User: The target is urease accessory protein UreF from an unclassified Minwuia, possibly a single domain of it: MTDASELLGAMQFADGLFPAGGFATSNGLEQLSGGRRIPASQLDTFFAREIEGRFGPFERVIAVLAHRAVADPTSLIQLDARVERMTWASAQREASAQAGRGILTAAVKLGLPGAAETMARVRAGRLRPHQPVALGAVLAMAGISEQTAQLVAGHRFLAGLANAAIRLGLTGAIGAQQAVTRHRDDLACWAGKTVPGDALPTSFSPFADIAMMRHRRSDTRLFAT

The starting design is an 89-residue minibinder: SKLDKIEKKLIKKVKKLPKKKGDDNEEILKDLIEIIKILIELLKKDLDEMDEIDKEYFEKYKDKVLKNPKLHFYYKIIMNFLATHVLGQ

The two are predicted to dock like this:
């Protein structure tokens, strides 16, 4: 019974209609394609690497730490500053901050507790917030549990990659759903892992990182990254 | 080549990193040198050709980099250097 309200909230916040702000990110997928098709198996390997090297150890950890810090402005500000320092490409930093601000703006307009106070800190220059910081905080404001918040974050991450693949012509809508299905167990596995209170967010995605570095040199662009 | 000069410069910088007694610095240094070589090789390839290199080295270094804060810290410094000096970011 108590889980039904949480599930509906999770569905709302994971939904494609929930605002994300700015250009969608492709995590370097646009550069991988080079405007050309790639084999479906290469796309699937890219998704797996991004889940293992970025979502699980980085974005998920940040969302959990932000979720825990929602009532502690100092901890949230320090986490956001750490994310800023760990985001190496300026386009990636700005895309993350834009998405994070969009998430927080939606939380304010929905009247979520603490959202207006957090937005005031953003206006004062104390907080960007970066996308995973904003997402984790907003899900806590909405009363979504820490574990369900990880599932929301994981679905948004994977759906974002799948949507980018559709836009690039690498797959259609059904192919995207098949890819989400193939990786669902990996997301569930990550959401079952404990995040220690002293966890450091880490990432290792050398292929995607190099592709995103090259993005600024591209003559045509569909994505911010 | 420009990338070969950058590789040599990065390896030279990594060899000068502070060493503390009783630490696994020798293993970290070895891993950083290999990671630099992998990143330079990836930078030399067309994006379509990078996949086989990345598969092998992702699995080899993923857990080491993600689970060792010192190795991760230096990996990020290397990536920031490449972003700045190779791609003008």
């Amino acid at each position: 019974m108590t889980d039904a309200s949480e599930l509906l909230g999770a569905m709302q916040f994971a939904d494609g209609l929930f605002p994300a702000g700015g250009f969608a990110t492709s995590n370097g997928l646009e550069q991988l394609s080079g405007g050309r098709r790639i084999p479906a198996s290469q796309l699937d390997t890219f998704f797996a690497r991004e889940i293992e090297g970025r979502f699980g150890p980085f974005e998920r950890v940040i969302a959990v730490l932000a979720h825990r810090a929602v009532a502690d402005p100092t901890s949230l500000i320090q986490l956001d500053a750490r994310v800023e320092r760990m985001t190496w490409a300026s386009a990636q930093r700005e895309a993350s901050a834009q998405a994070g601000r969009g998430i927080l703006t939606a939380a304010v307009k929905l009247g979520l507790p603490g959202a207006a106070e957090t937005m005031a800190r953003v206006r004062a220059g104390r907080l960007r917030p970066h996308q995973p910081v904003a997402l984790g905080a907003v899900l806590a404001m909405a009363g979504i549990s820490e574990q369900t918040a990880q599932l929301v974050a994981g679905h948004r991450f994977l759906a974002g990659l799948a949507n980018a693949a559709i836009r690039l012509g690498l797959t259609g809508a059904i192919g995207a759903q098949q890819a989400v299905t193939r990786h669902r167990d990996d997301l569930a596995c990550w959401a079952g892992k404990t995040v220690p209170g002293d966890a450091l967010p880490t990432s290792f995605s050398p292929f995607a990182d190099i592709a995103m570095m090259r993005h600024r040199r591209s003559d045509t662009r569909l994505f911010a990254t | 080549s420009k990338l070969d000069k950058i590789e040599k410069k990065l390896i030279k910088k990594v060899k000068k990193l502070p060493k503390k007694k009783g630490d696994d610095n020798e293993e970290i240094l070895k891993d950083l040198i290999e990671i630099i070589k992998i990143l330079i090789e990836l930078l030399k390839k067309d994006l379509d050709e990078m996949d086989e290199i990345d598969k092998e080295y992702f699995e080899k270094y993923k857990d080491k980099v993600l689970k060792n804060p010192k190795l991760h810290f230096y990996y990020k410094i290397i990536m920031n250097f490449l972003a700045t000096h190779v791609l003008g970011q």

How does it sit?

Advisor: Binder helices 2 and 3 lie against target Phe207, Ile210 and Arg214, helix 4 covers target Phe204, and helix 5 runs from target Leu200 to Arg217. All structures and binding outcomes here are computer predictions rather than measurements. Mutations are always in the binder, and the partners they touch are the target's.

User: Gain, loss or no change from Leu42 to Ile, Phe58 to Asp, His72 to Gln and Ala83 to Met?

Advisor: Leu42 touches Ile210 and Arg214; Phe58, Arg49 and Phe204; His72, Thr202 and Ser203; Ala83, Met213. A large loss is predicted. Ile42 adds Pro206, while Asp58 trades its packing for a salt bridge with Arg49. The missing ring is a plausible cause, though not isolated.

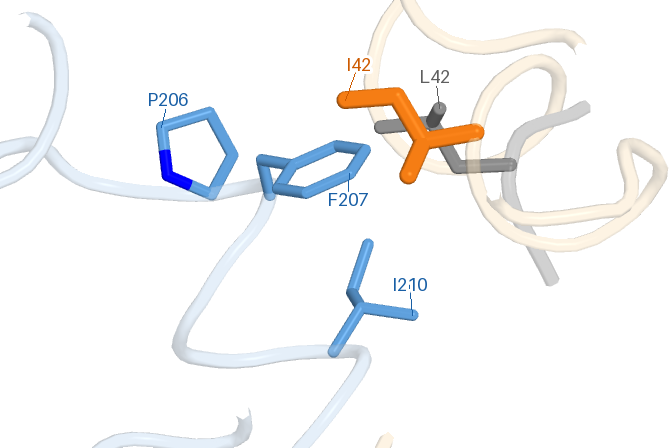
Leu42 to Ile near target Pro206 and Ile210, with the old side chain gray, the new orange and target residues blue. Here and below, any dashes link polar atoms that lie close in one sampled model; only those that persist from model to model count as bonds in the text.

User: Do His72 to Ser and Met79 to Leu improve binding?

Advisor: His72 hydrogen-bonds to Ser203's backbone, and Met79 rests on Asp209 and Met213. Yes, predicted binding improves, and this mutant becomes the parent sequence. Ser72 keeps the bond with less bulk, and Leu79 exchanges Met213 for Trp88, whose ring may suit leucine. Either could be responsible.

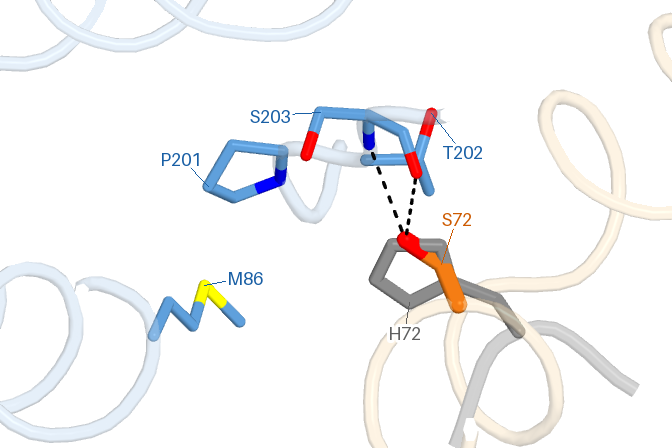
His72 to Ser beside target Thr202 and Ser203.

User: Would Leu79 to Tyr and Ala83 to Ile disrupt binding?

Advisor: Both residues currently touch Trp88. Yes, modelled binding is disrupted. Tyr79 lies on Asp209 and Met213, and Ile83 on Met213 and Arg216. Neither retains Trp88, suggesting that the larger pair fits poorly there.

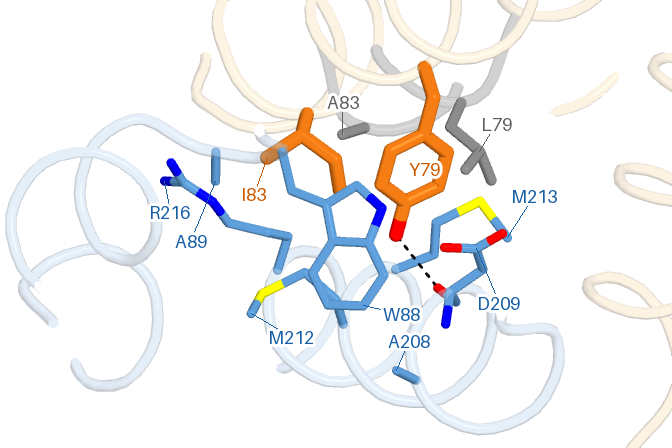
Leu79 to Tyr and Ala83 to Ile near target Trp88, Asp209 and Met213.

User: Is a mutant with Asp46 to Glu and Leu87 to Tyr likely to gain or lose affinity?

Advisor: Asp46 only grazes Arg214, while Leu87 lies against Met213 and Arg217. Likely neither; predicted affinity holds, and the parent sequence stays. Tyr87 adds hydrogen bonds to Arg214 and Arg217, which perhaps merely replace bonds to water.

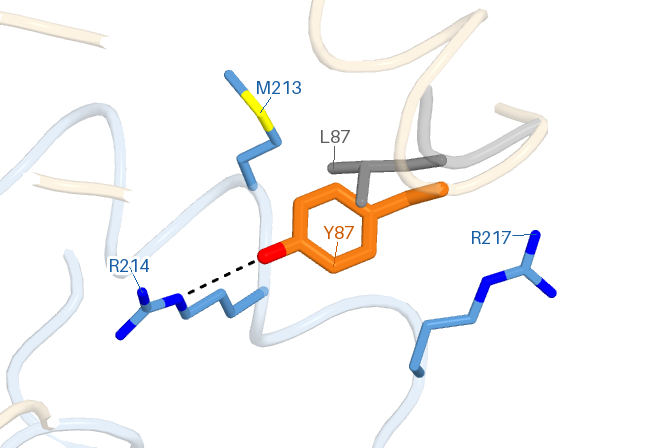
Leu87 to Tyr among target Met213, Arg214 and Arg217.

User: Do Glu34 to Lys, Asp54 to Gln, Phe58 to Asn and Leu79 to Met undermine the parent sequence?

Advisor: Glu34 has no steady partner, Asp54 pairs with Arg49, Phe58 spans Arg49 and Phe204, and Leu79 meets Trp88 and Asp209. Yes, predicted binding weakens. Met79 keeps those neighbors, but Gln54 loses the salt bridge and Asn58 disengages, again suggesting that position 58 needs a ring.

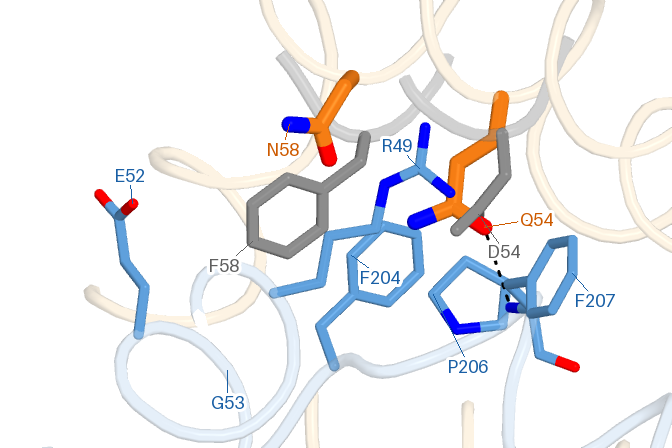
Asp54 to Gln and Phe58 to Asn near target Arg49, Phe204 and Phe207.

User: True or false: Lys45 to Glu, Asp54 to Gln, Leu66 to Gln and Leu87 to Asp change binding very little.

Advisor: Lys45 bonds through its backbone to Arg214, Asp54 pairs with Arg49, Leu66 covers Pro57 and Phe204, and Leu87 touches Met213. False; computed binding deteriorates. Gln66 leaves Phe204, and Asp87 leaves Met213 for a salt bridge with Arg216. New polar contacts apparently cannot offset the combined losses, including Asp54's charge.

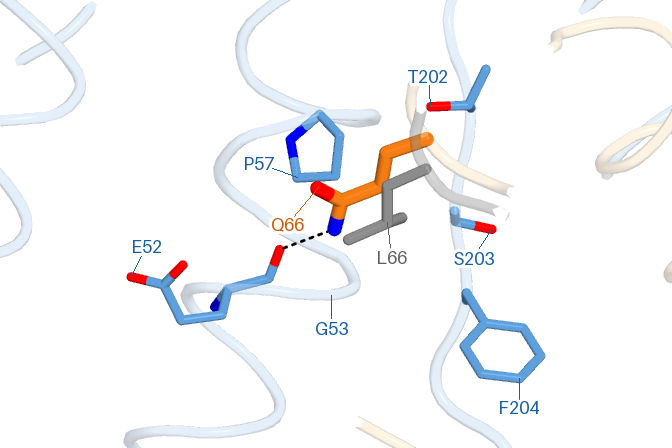
Leu66 to Gln near target Glu52, Pro57 and Thr202.

User: Gain, loss or no change from Leu66 to Phe, Ser72 to His, Leu79 to Met and Ala83 to Ser?

Advisor: Leu66 makes a backbone hydrogen bond to Thr202, Ser72 bonds to Ser203, and Leu79 and Ala83 share Trp88. The prediction is a large loss. Phe66 loses the Thr202 bond, perhaps because its ring displaces the backbone, and Ser83 swaps Met213 for Arg216. Reversing the earlier mutations at 72 and 79 probably contributes.

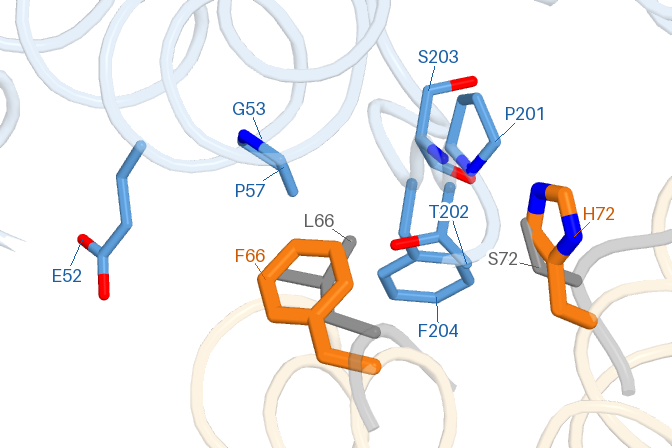
Leu66 to Phe and Ser72 to His around target Pro57, Thr202 and Ser203.

User: Do Tyr57 to Gln, Phe58 to Tyr, Leu66 to Ile and Leu87 to Asn improve binding?

Advisor: Tyr57 brushes Phe204, Phe58 and Leu66 both touch Gly53 and Phe204, and Leu87 meets Met213 and Arg217. Yes, modelled binding improves, making this the parent sequence. Tyr58 keeps Arg49 and Phe204 and reaches Pro206 and Phe207, Ile66 retains the Thr202 bond, and Asn87 bonds to Met213's backbone. The new aromatic packing may help outweigh binder Asp54's lost salt bridge, but no mutation can be credited alone.

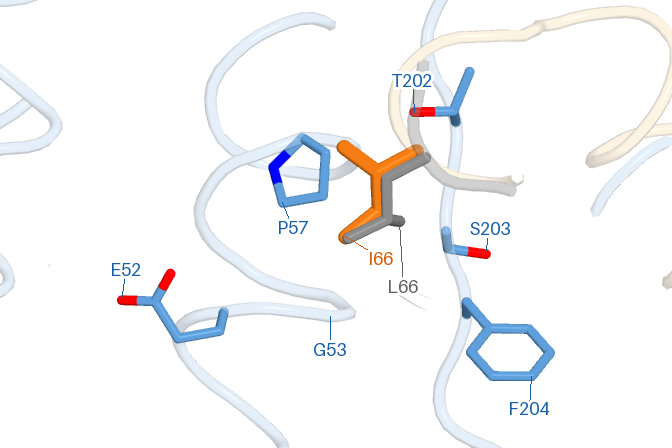
Leu66 to Ile beside target Pro57, Thr202 and Phe204.

User: Would Leu42 to Met, Tyr58 to Phe, Val65 to Leu and Tyr75 to Arg disrupt binding?

Advisor: Leu42 sits on Pro206, Phe207 and Ile210; the others surround Phe204, with Tyr75 also bonding to Asp209. Yes, predicted binding suffers severely. The binder cannot be placed reliably, so its contacts are unknown. Burying arginine's charge in a hydrophobic cluster is one possible cause.

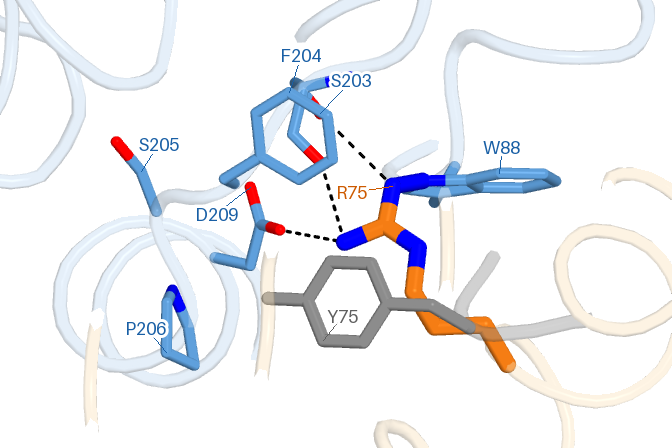
Tyr75 to Arg near target Phe204 and Asp209.

User: Assess whether Leu47 to Lys, Asn68 to Arg, Phe73 to Asp and Tyr75 to Arg would raise or lower affinity.

Advisor: Leu47 touches Gln31, Ala211 and Arg214, Asn68 skims Thr202, Phe73 skims Arg85, and Tyr75 holds Phe204 and Asp209. Affinity is expected to fall sharply. The binder shifts, and none of the new charged residues finds a lasting partner. Arg75 is again suspect, though never tested alone.

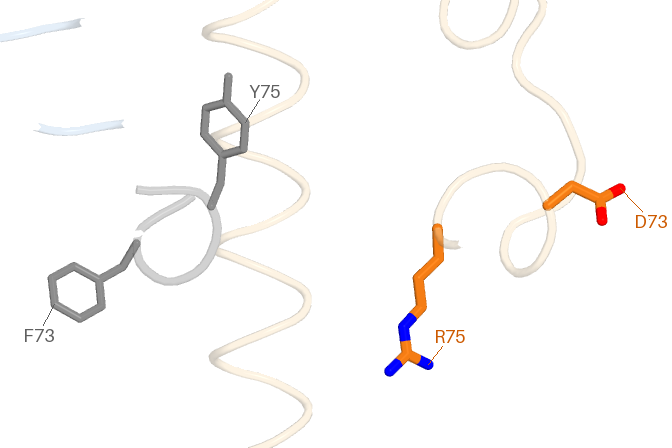
Tyr75 to Arg and Phe73 to Asp, with the old binder overlaid on the new pose.

User: Do Asp46 to Asn and Leu79 to Gln undermine what the parent sequence does well?

Advisor: Asp46 hardly reaches Arg214, while Leu79 rests on Trp88 and Asp209. Yes, computed binding declines. Gln79 keeps both partners, adds Met213 and hydrogen-bonds to Asp209, so its contacts do not explain the loss. Stripping water from its amide may cost more than the bond returns.

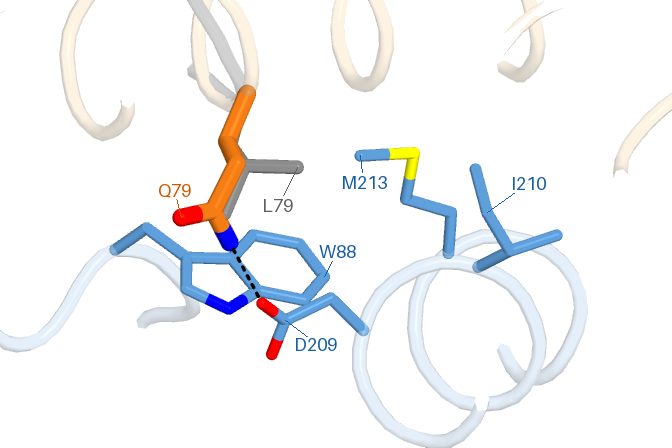
Leu79 to Gln among target Trp88, Asp209 and Met213.

User: True or false: Lys13 to Phe, Lys62 to Arg, Lys76 to Gln and Ala83 to Asn change binding very little.

Advisor: Lys13 is off the interface, Lys62 touches Phe204, Lys76 meets Trp88 and Ser203, and Ala83 meets Trp88 and Met213. False; predicted binding improves, and all four enter the parent sequence. Arg62 adds Glu52, Gln76 touches Met86 and bonds to Trp88's backbone, and Asn83 keeps alanine's partners. Binder Phe73 also gains target Met86, so a closer fit there may contribute.

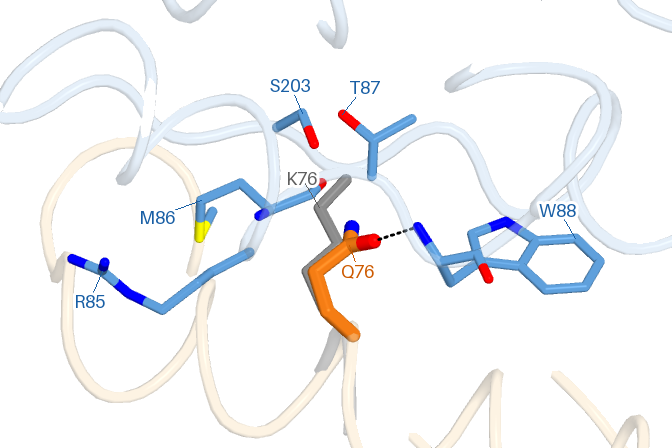
Lys76 to Gln beside target Met86, Trp88 and Ser203.

User: Gain, loss or no change from Lys44 to Tyr, Leu79 to Gln, Asn83 to Ser and Asn87 to Thr?

Advisor: Lys44 grazes Arg214, Leu79 and Asn83 touch Trp88, and Asn87 bonds to Met213's backbone. A loss is predicted. Gln79 and Ser83 leave Trp88, Thr87 moves to Arg216, and binder Gln76 loses its Trp88 bond. Other binder residues reach Trp88, apparently without compensating.

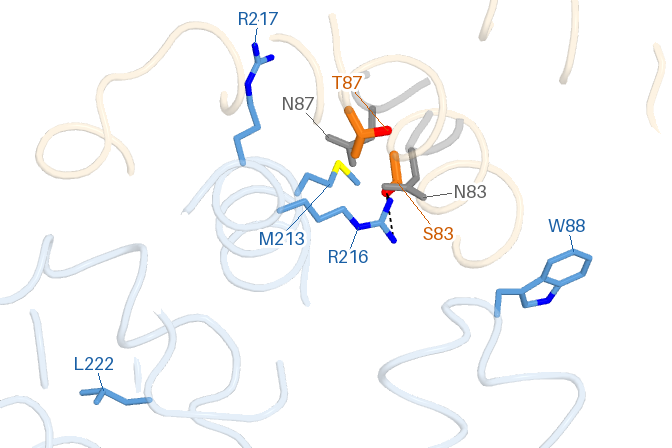
Asn87 to Thr and Asn83 to Ser near target Trp88, Met213 and Arg216.

User: Do Glu41 to Ser, Leu47 to Pro, Met50 to Tyr and Gln76 to Asn improve binding?

Advisor: Glu41 has no stable contact; Leu47 touches Gln31; Met50, Leu32, Phe207 and Ile210; Gln76, Met86 and Trp88. No, the prediction is roughly neutral, so the parent sequence stays. Pro47 takes up Leu32, Tyr50 keeps Phe207, and Asn76 bonds to Ser203, exchanges that seem to balance.

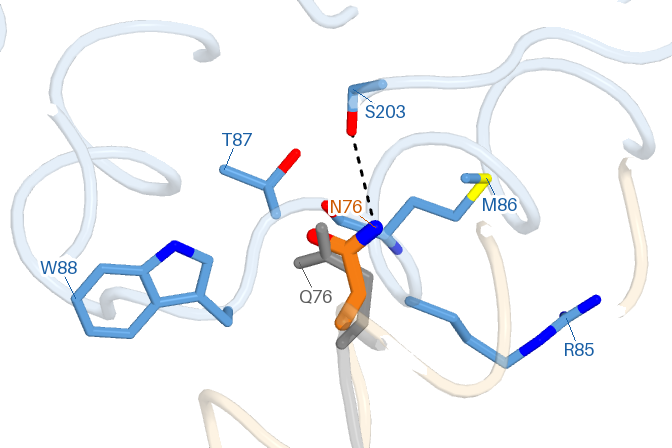
Gln76 to Asn near target Met86, Trp88 and Ser203.

User: Would Leu39 to Phe, Arg62 to Phe, Gln76 to Leu and Leu79 to Tyr disrupt binding?

Advisor: Leu39 touches Pro206 and Ile210, Arg62 meets Glu52 and Phe204, and Gln76 and Leu79 engage Trp88. Yes, modelled binding is far weaker. The new rings keep their predecessors' partners, but Leu76's side chain cannot hydrogen-bond, and binder Tyr58 and Phe73 lose target Arg49 and Met86, respectively. Crowding and the missing bond may both matter.

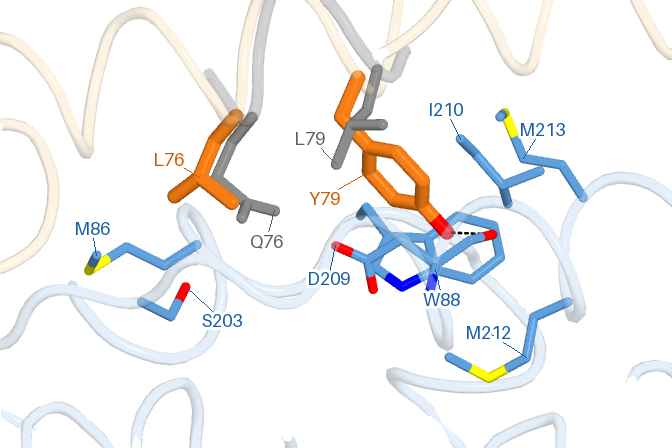
Leu79 to Tyr and Gln76 to Leu around target Met86, Trp88 and Asp209.

User: Is a mutant with Leu47 to Phe, Phe73 to Trp, Gln76 to His and Gly88 to Tyr likely to gain or lose affinity?

Advisor: Leu47 touches Gln31, Phe73 and Gln76 share Met86, and binder Gly88 has no regular partner. Likely neither; affinity is expected to hold, and the parent sequence stays. Phe47 adds Leu32, Ala211 and Arg214, Trp73 adds Arg85, His76 bonds to Met86 and Ser203, and Tyr88 bonds to Arg216. The contacts do not explain the lack of gain.

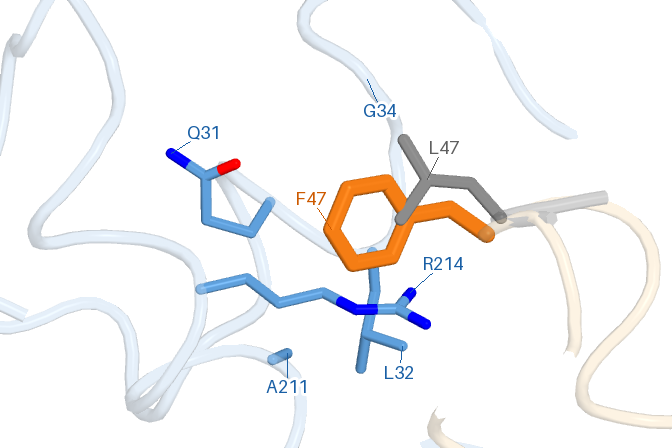
Leu47 to Phe among target Gln31, Leu32, Ala211 and Arg214.

User: Which design is best overall?

Advisor: The last parent sequence, predicted to bind far better than the start. It carries Phe13, Gln57, Tyr58, Arg62, Ile66, Ser72, Gln76, Leu79, Asn83 and Asn87: SKLDKIEKKLIKFVKKLPKKKGDDNEEILKDLIEIIKILIELLKKDLDEMDEIDKEQYEKYRDKVIKNPKLSFYYQIILNFLNTHVNGQ

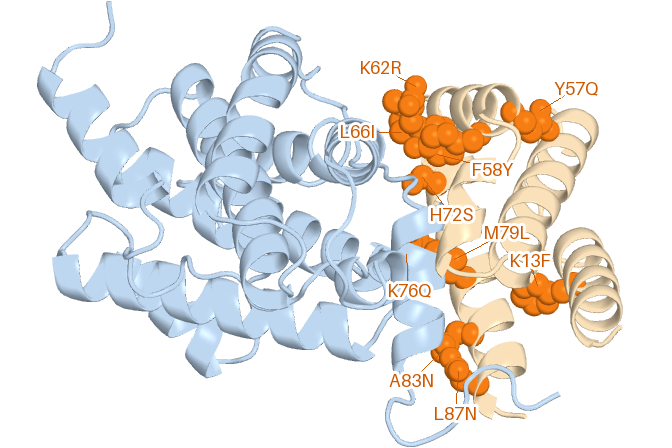
The final complex, with the target pale blue, the binder pale orange and side chains that differ from the start as orange spheres.

User: What does this target want from a binder?

Advisor: The predictions favor hydrophobic cover over target Phe204, Pro206, Phe207 and Ile210, supplied by binder Leu39, Leu42, Leu43, Met50, Val65 and aromatic rings at 58 and 75. They also favor an aliphatic residue at binder position 66, against target Pro57, and leucine at 79, against target Trp88. Around this core, neutral polar side chains bond to the target's backbone: Ser72 to Ser203, Gln76 to Trp88 and Asn87 to Met213. Position 76 also tolerates asparagine or histidine, which can still hydrogen-bond.

They disfavor small polar residues at 58, arginine at 75, glutamine or phenylalanine at 66, and tyrosine or glutamine at 79, while extra contacts from binder positions 47, 87 and 88 need not help. Because the mutations come in groups, each preference remains an inference.